# Side-chain replacements in a minibinder against a DUF559 domain-containing protein

The surface covered by the starting binder lay mainly on two helices of the target, a DUF559 domain-containing protein. It was a patch of leucine, proline and valine side chains, bordered by charged and polar groups. The binder was a helical protein of 63 residues.

Target sequence: MTEPLPTYHTDEMPSEPERAFLTHWHQLASGYPEPLCQENGGELLFATEVGRKFRFDFAWPKLRVAVEIDGGQWKSKGGRHARDTDREKHNCAVSLGWYVLRYSPEMVESDPVRMIREVVSLLKRRLDE

Starting binder sequence: MTRKERILYRAAEQALAEMEQGAVKEGESFTAYVFRKAKELGLDGDDFLKAVYARVRELLRAQ

This is the structural model for those sequences.
């Protein structure tokens, strides 16, 4: 018995900050490509080729752009292992050629316009390359 | 555009400019800021929020 890859299935709702990001995306950036995420195709397992199960909250794979909402890691933060795992994930993403923007739940809530402008600007730059 | 829409548009421009100048209070969400500004200006909160979003979408298309 084998379960499908996690990128196709999710048994859990996205966190409140992740839902807020997507709401802002649809309100402000609907003319831009949709990200792969829990509500759209599942979260991307970006590191399977190197044997790791790391995921991005939001990904545009063809452009190698990702967005992480730091709250997606908050349950594991605080310990030495959690901090090292976070560093490993970041180093892995960089090594695999990803451009990653990171936002806190507070940034999503209080300054979504800046956040969306930054993500859109990065996507446009990648599209122009 | 109607007169009401023009008033909402200009108010949305000003609210966004003030936000960039630091008008959002500590701990205040973007949505709370927008509703607070609407109340201060005597504007309908939902109409104003739609106008603010519309202005941001214009700015995104122009960049």
């Amino acid at each position: 018995m084998t379960e499908p890859l996690p990128t196709y299935h999710t048994d859990e709702m996205p966190s409140e900050p992740e839902r807020a990001f997507l709401t802002h995306w649809h309100q402000l950036a609907s003319g831009y490509p949709e990200p792969l995420c829990q509500e759209n195709g599942g979260e991307l397992l970006f590191a399977t080729e190197v044997g790791r199960k790391f995921r991005f909250d939001f990904a545009w794979p063809k452009l190698r752009v990702a967005v992480e909402i730091d709250g997606g890691q908050w349950k594991s933060k605080g310990g030495r292992h959690a901090r090292d795992t976070d560093r490993e994930k970041h180093n892995c993403a960089v090594s695999l050629g990803w451009y990653v923007l990171r936002y806190s739940p507070e940034m999503v809530e209080s300054d979504p316009v800046r956040m969306i402008r930054e993500v859109v600007s990065l996507l446009k730059r990648r599209l122009d390359e | 555009m109607t007169r009401k829409e023009r008033i909402l548009y200009r108010a949305a421009e000003q609210a966004l400019a003030e936000m960039e100048q630091g008008a959002v209070k500590e701990g205040e969400s973007f949505t709370a800021y927008v509703f607070r500004k609407a109340k201060e200006l005597g504007l309908d909160g939902d109409d104003f929020l739609k106008a603010v979003y519309a202005r941001v979408r214009e700015l995104l298309r122009a960049q």

All structures and changes in binding described here were computed, and none was measured in the laboratory. Each mutant was made from the best design so far, called the reference, and compared with it. Replacements were always in the binder, and target residues are identified as such.

## 1. Aspartate in place of Val56 and glutamate in place of Arg57

Both residues lay in the binder's third helix. Val56 rested against target Leu28 and Val113, while Arg57 touched the same leucine and hydrogen-bonded to the backbone of target Gln27.

The mutant was a far poorer predicted binder, and the starting design remained the reference. No reliable complex was obtained. Carboxylates are costly to bury and cannot donate a hydrogen bond to a backbone carbonyl, so either replacement could have been responsible.

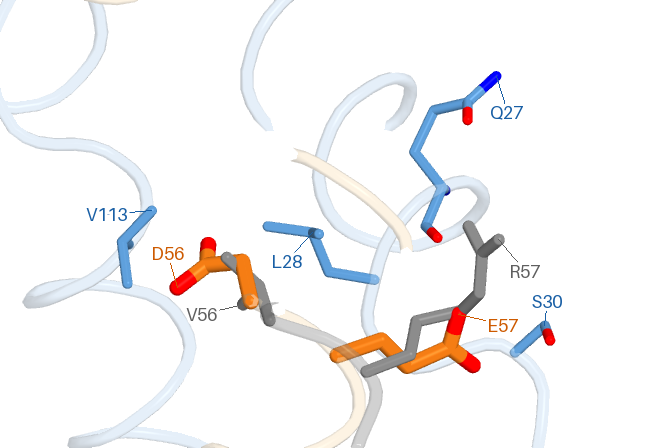
Aspartate in place of Val56 and glutamate in place of Arg57, laid onto the earlier pose near target Gln27, Leu28, Ser30 and Val113, with old side chains gray, new ones orange and target residues blue. Only one of the repeated predictions is pictured each time, with dashes for its possible hydrogen bonds; a bond that most other predictions lack is treated as absent in the text.

## 2. Glutamine in place of Phe30

Phe30, in the second helix, lay against target Pro112 and Val113 and formed a backbone-to-backbone hydrogen bond with target Glu109.

This replacement was predicted to be strongly deleterious. The mutant could not be placed on the target with confidence, probably because a flexible, polar amide was a poor substitute for a flat ring on a nonpolar surface.

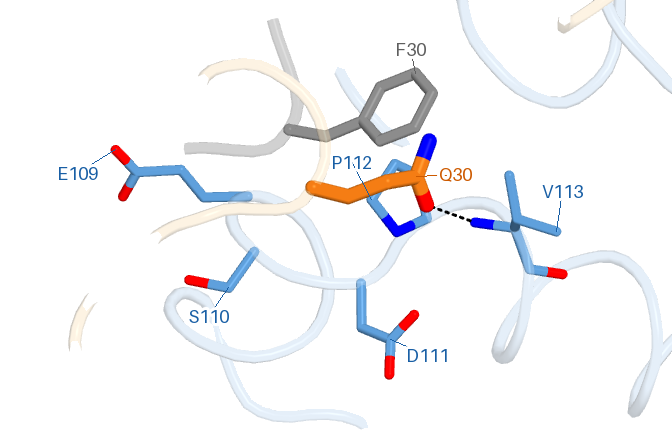
Glutamine in place of Phe30, beside target residues Glu109 to Val113.

## 3. Proline in place of Phe30

The next mutant altered the backbone as well as the side chain at the position that met target Glu109, Pro112 and Val113.

It ranked far worse, and its binding mode was uncertain. Proline offers much less surface than phenylalanine and has no amide hydrogen, so both the packing and the backbone hydrogen bond may have suffered.

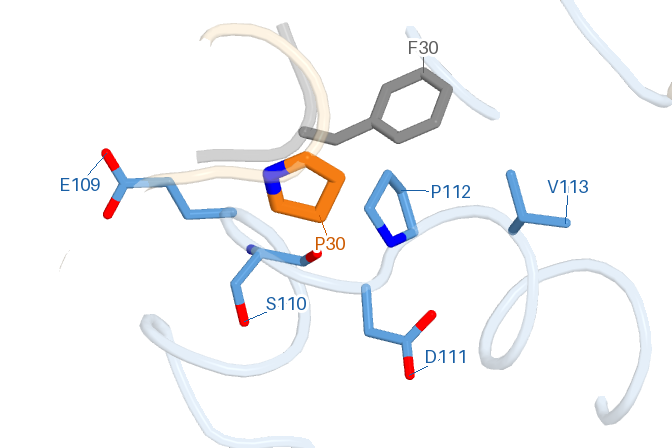
Proline in place of Phe30, laid onto the earlier pose beside target residues Glu109 to Val113.

## 4. Leucine in place of Phe30

Leucine kept a nonpolar side chain where the ring had covered target Pro112 and Val113.

The mutant was predicted to bind far more weakly, with no dependable arrangement of the two chains. Hydrophobicity alone was apparently insufficient, which suggested that the size and shape of the ring mattered.

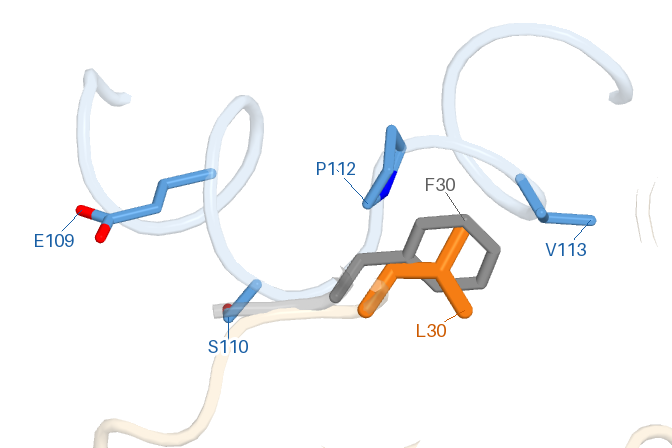
Leucine in place of Phe30, near target Glu109, Ser110, Pro112 and Val113.

## 5. Tryptophan in place of Leu60

Leu60, toward the end of the third helix, touched target Leu28 and Arg117.

The mutant ranked worse, although the loss was smaller than those above. Its position on the target was unresolved. The bulky indole may have been too large for the space that leucine had filled.

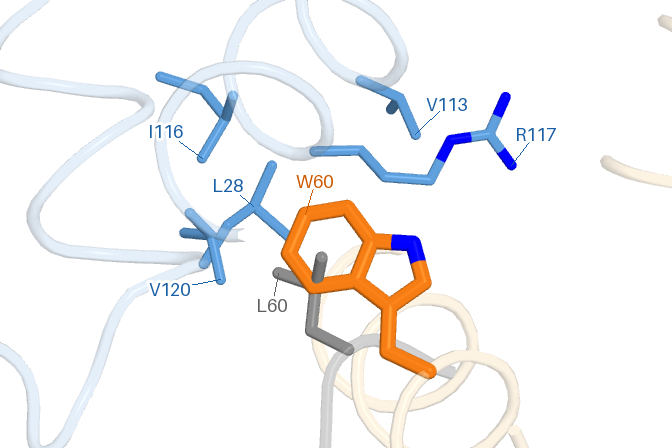
Tryptophan in place of Leu60, among target Leu28, Val113, Ile116, Arg117 and Val120.

## 6. Isoleucine in place of Thr31

Thr31 followed Phe30 in the second helix and made no persistent contact with the target.

The replacement was predicted to be beneficial, and this mutant became the reference. Ile31 made no persistent contact either, so the contacts did not explain the gain.

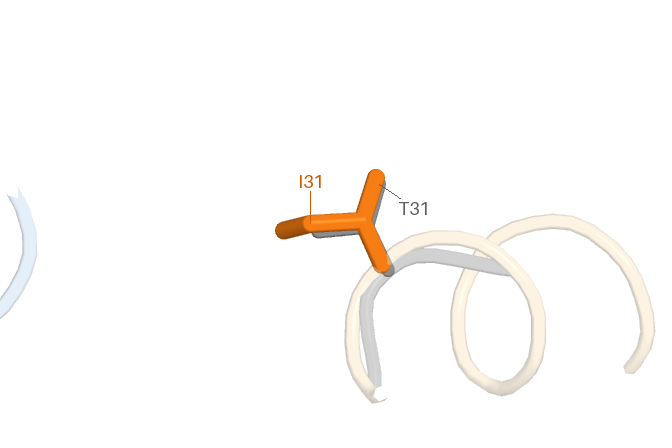
Isoleucine in place of Thr31, with no target residue near enough to be drawn.

## 7. Glutamine in place of Phe35 and methionine in place of Gln63

Phe35, in the second helix, had no regular partner on the target. Gln63, the last residue of the binder, hydrogen-bonded to the backbone of target Arg117 and, through its own backbone, to target Lys124.

The double mutant was a better predicted binder, and both replacements were carried forward. Gln35 likewise had no regular partner. Met63 gave up the hydrogen bond to Arg117 but kept the one to Lys124, and lay across target Arg117, Val120 and Ser121. A flexible nonpolar chain plausibly suited the valine and the aliphatic stem of the arginine, but the contributions of the two replacements were not separated.

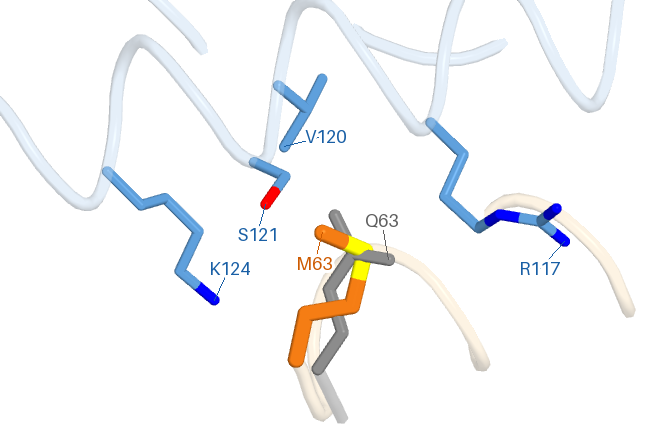
Methionine in place of Gln63, near target Arg117, Val120, Ser121 and Lys124.

## 8. Tyrosine in place of Phe30 and glutamine in place of Met63

One replacement added a hydroxyl to the ring that lay on target Pro112 and Val113. The other restored the original terminal residue, where methionine had touched target Arg117, Val120 and Ser121.

Predicted binding was far weaker, and no convincing complex emerged. Glutamine had been compatible with the interface in earlier designs, so tyrosine was the likelier cause, although this mutant could not establish that.

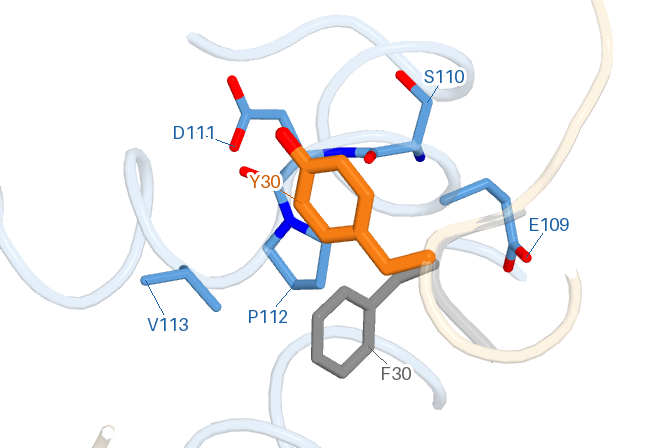
Tyrosine in place of Phe30, laid onto the earlier pose beside target residues Glu109 to Val113.

## 9. Tyrosine in place of Phe30

Here the ring against target Pro112 and Val113 was changed alone, and Met63 was retained.

This mutant also ranked far worse and lacked a well-defined binding mode. The hydroxyl was therefore enough to cause a large predicted loss, perhaps because the site had neither room nor a hydrogen-bonding partner for it.

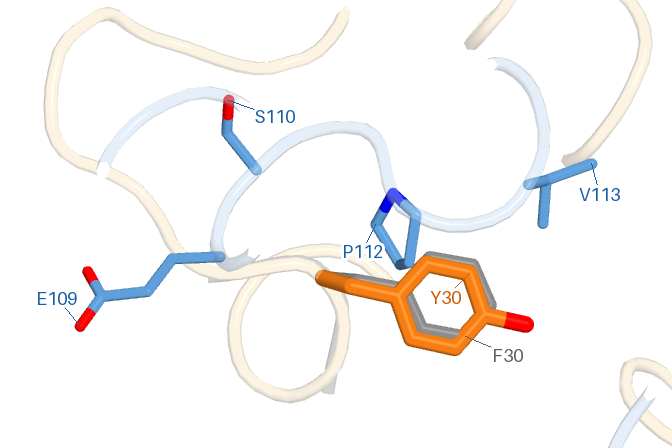
Tyrosine in place of Phe30, near target Glu109, Ser110, Pro112 and Val113.

## 10. Tyrosine in place of Met19 and lysine in place of Arg57

Met19, in the first helix, touched target Val113. Arg57 hydrogen-bonded to both the backbone and the side chain of target Gln27 and leaned on target Leu28.

The pair was predicted to be deleterious. Tyr19 kept the valine contact and added a hydrogen bond to target Asp111, whereas Lys57 lost the contacts of the arginine and bonded to target Ser30 instead. The backbone hydrogen bond of Phe30 also moved from target Glu109 to Ser110. The new bonds apparently did not compensate for those lost, though neither replacement could be blamed individually.

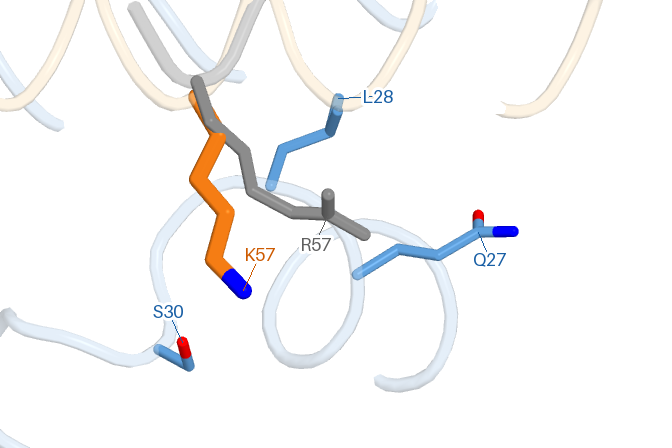
Lysine in place of Arg57, near target Gln27, Leu28 and Ser30.

## 11. Aspartate in place of Met19 and leucine in place of Tyr53

Met19 had rested on target Val113, and Tyr53, in the third helix, on target Gln27 and Leu28.

The result was a far poorer predicted binder whose placement was unreliable. Aspartate would have brought a negative charge close to the nonpolar valine and to target Asp111. That was a plausible cause, but an effect of Leu53 could not be excluded.

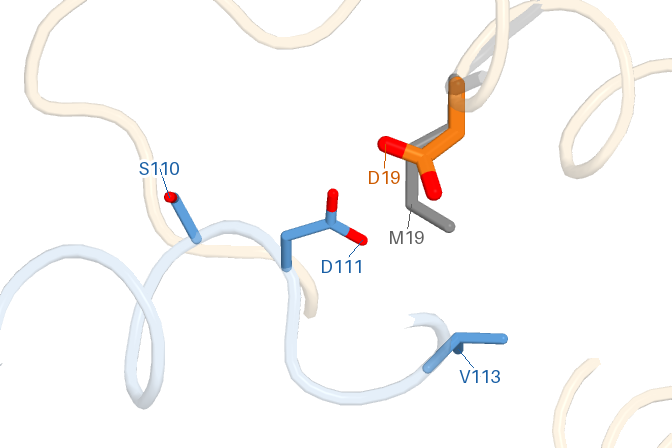
Aspartate in place of Met19, laid onto the earlier pose near target Ser110, Asp111 and Val113.

## 12. Isoleucine in place of Phe30

This mutant presented a β-branched side chain where the ring had met target Pro112 and Val113.

It was predicted to bind far more weakly, and no trustworthy structure of the complex resulted. Like leucine, isoleucine probably could not reproduce the reach and flat face of phenylalanine.

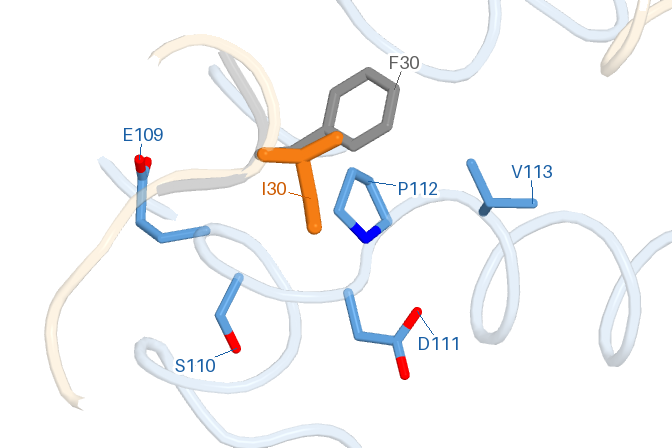
Isoleucine in place of Phe30, laid onto the earlier pose beside target residues Glu109 to Val113.

## 13. Proline in place of Tyr53

This replacement put a small, rigid residue into the third helix, where the tyrosine had lain against target Gln27 and Leu28.

The mutant was predicted to bind far more tightly and became the reference. Pro53 kept the contact with Leu28 and exchanged Gln27 for target Tyr8, in a loop near the target's amino terminus. Phe30 and Ile31 now reached Tyr8 as well, and Ile31 also met target Met13, while Leu60 lost touch with target Leu28.

Proline usually destabilizes the middle of a helix. Here, removing the large tyrosine, perhaps with a local adjustment of the backbone, appeared to let several nonpolar binder residues gather around the target's own tyrosine.

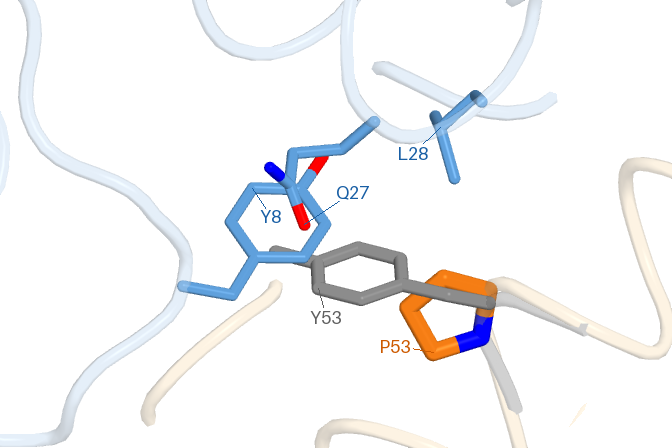
Proline in place of Tyr53, with the old binder laid onto the new pose, near target Tyr8, Gln27 and Leu28.

## 14. Asparagine in place of Ile31

In the new reference, Ile31 lay against target Tyr8 and Met13.

Asparagine was predicted to be strongly deleterious. It made no lasting contact with the target. In addition, Phe30 and Pro53 both lost target Tyr8, and Leu60 lost target Ala29. The nonpolar isoleucine thus seemed to help hold the whole cluster around Tyr8 together, a task for which a small polar amide was poorly suited.

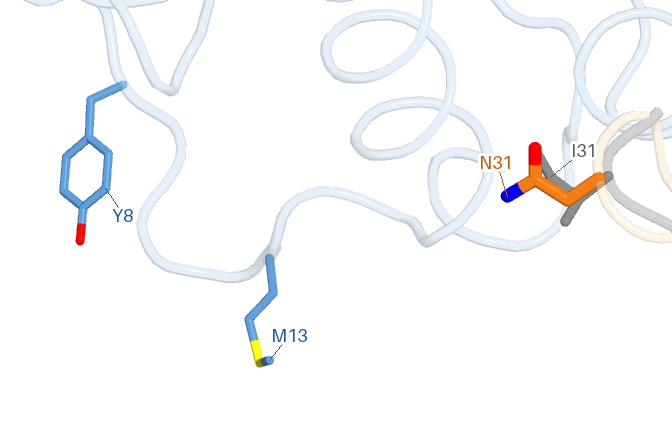
Asparagine in place of Ile31, near target Tyr8 and Met13.

## 15. Tryptophan in place of Glu20 and glutamine in place of Leu49

Glu20, in the first helix, formed a salt bridge with target Arg117. Leu49, in the third, was another neighbor of target Tyr8.

The mutant ranked far worse and could not be positioned with any certainty. One replacement removed a complementary charge and the other put a polar group into a nonpolar cluster, so either or both may have caused the loss.

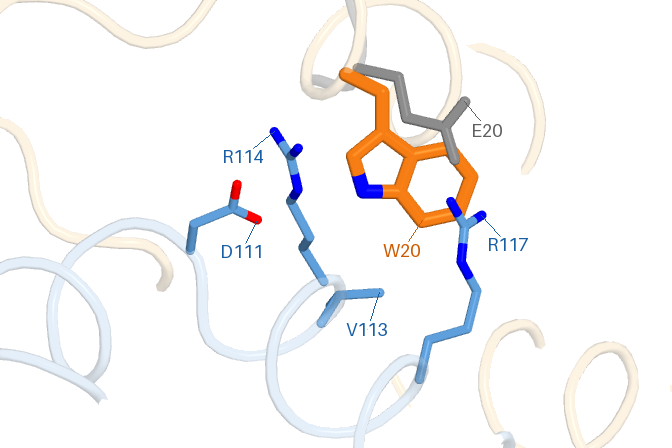
Tryptophan in place of Glu20, near target Asp111, Val113, Arg114 and Arg117.

## 16. Tryptophan in place of Phe30 and lysine in place of Arg57

Phe30 now touched target Tyr8, Pro112 and Val113 and retained its backbone bond to target Glu109. Arg57 lay on target Gln27 and Leu28 and hydrogen-bonded to the glutamine's backbone.

This combination gave a far poorer predicted binder, with no credible model of the complex. The indole may have overfilled the site, but lysine had also been present in an earlier mutant that ranked worse and may have contributed.

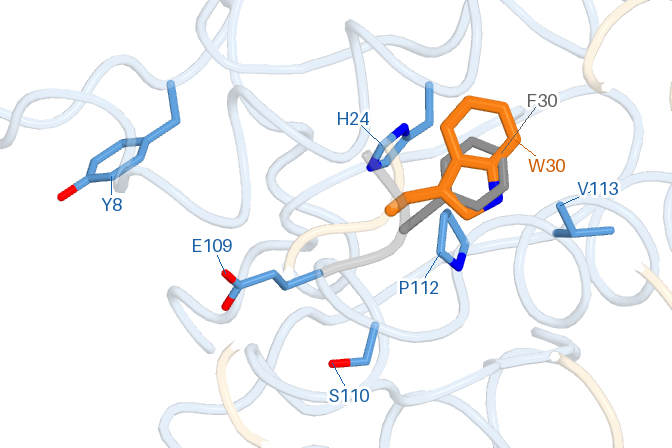
Tryptophan in place of Phe30, among target Tyr8, His24, Glu109, Ser110, Pro112 and Val113.

## 17. Tyrosine in place of Phe30, with Pro53 present

Tyrosine was examined again, now that the phenylalanine touched target Tyr8 in addition to Pro112 and Val113.

The mutant was predicted to bind far more weakly. Tyr30 preserved the backbone bond to target Glu109 and the contacts with Pro112 and Val113, and binder Leu16 gained a contact with Val113. However, positions 30, 31 and 53 all lost target Tyr8, and Ile31 lost target Met13. The hydroxyl again seemed hard to accommodate, this time at the expense of the packing against the target's loop.

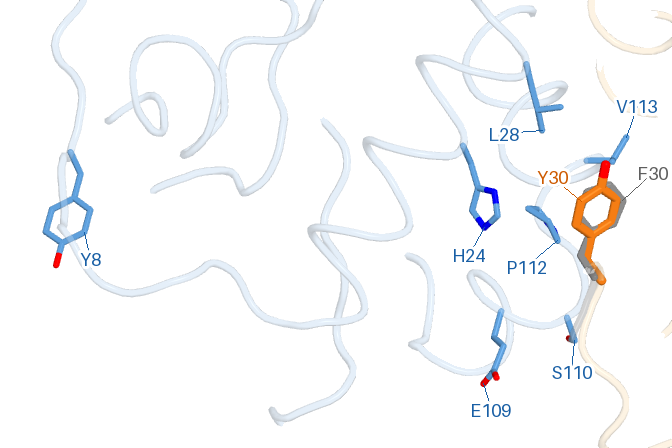
Tyrosine in place of Phe30, among target Tyr8, His24, Leu28, Glu109, Ser110, Pro112 and Val113.

## The final design and the requirements of the target

The best design overall was mutant 13, which carried Ile31, Gln35, Pro53 and Met63. It ranked far better than the starting design, and its interface was predicted with confidence.

Final binder sequence: MTRKERILYRAAEQALAEMEQGAVKEGESFIAYVQRKAKELGLDGDDFLKAVPARVRELLRAM

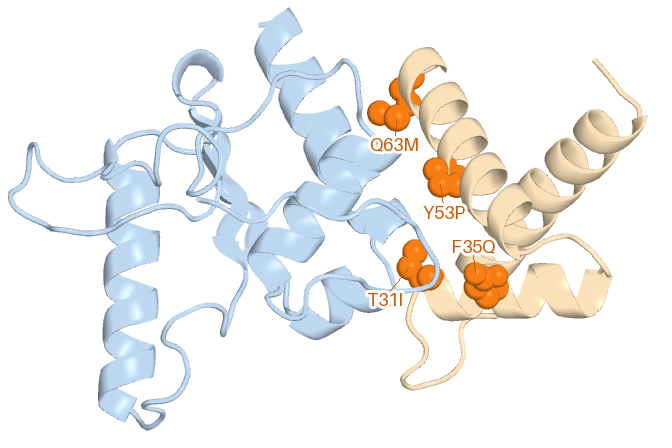
The final complex, with the target pale blue, the binder pale orange and the side chains that differ from the start shown as orange spheres.

The predictions favored a nonpolar center built on binder Phe30, with its ring against target Tyr8, Pro112 and Val113 and its backbone bonded to target Glu109. No substitute tried there, whether polar, aliphatic or aromatic, was tolerated. They also favored a nonpolar isoleucine at position 31 and a compact proline at 53, which joined Leu49 around target Tyr8.

The best design further kept nonpolar Met19 and Val56 on target Val113, Glu20 opposite target Arg117, Arg57 at the backbone of target Gln27, and Met63 along target Val120, Ser121 and Lys124. Like Leu49 and Gln35, these positions were varied only in pairs, so their individual requirements were less certain. At position 60, leucine was preferred to the bulkier tryptophan.

The changes to avoid, according to the predictions, were any alteration of the ring at position 30, extra bulk at 60, and polar or acidic side chains facing the target's nonpolar patch.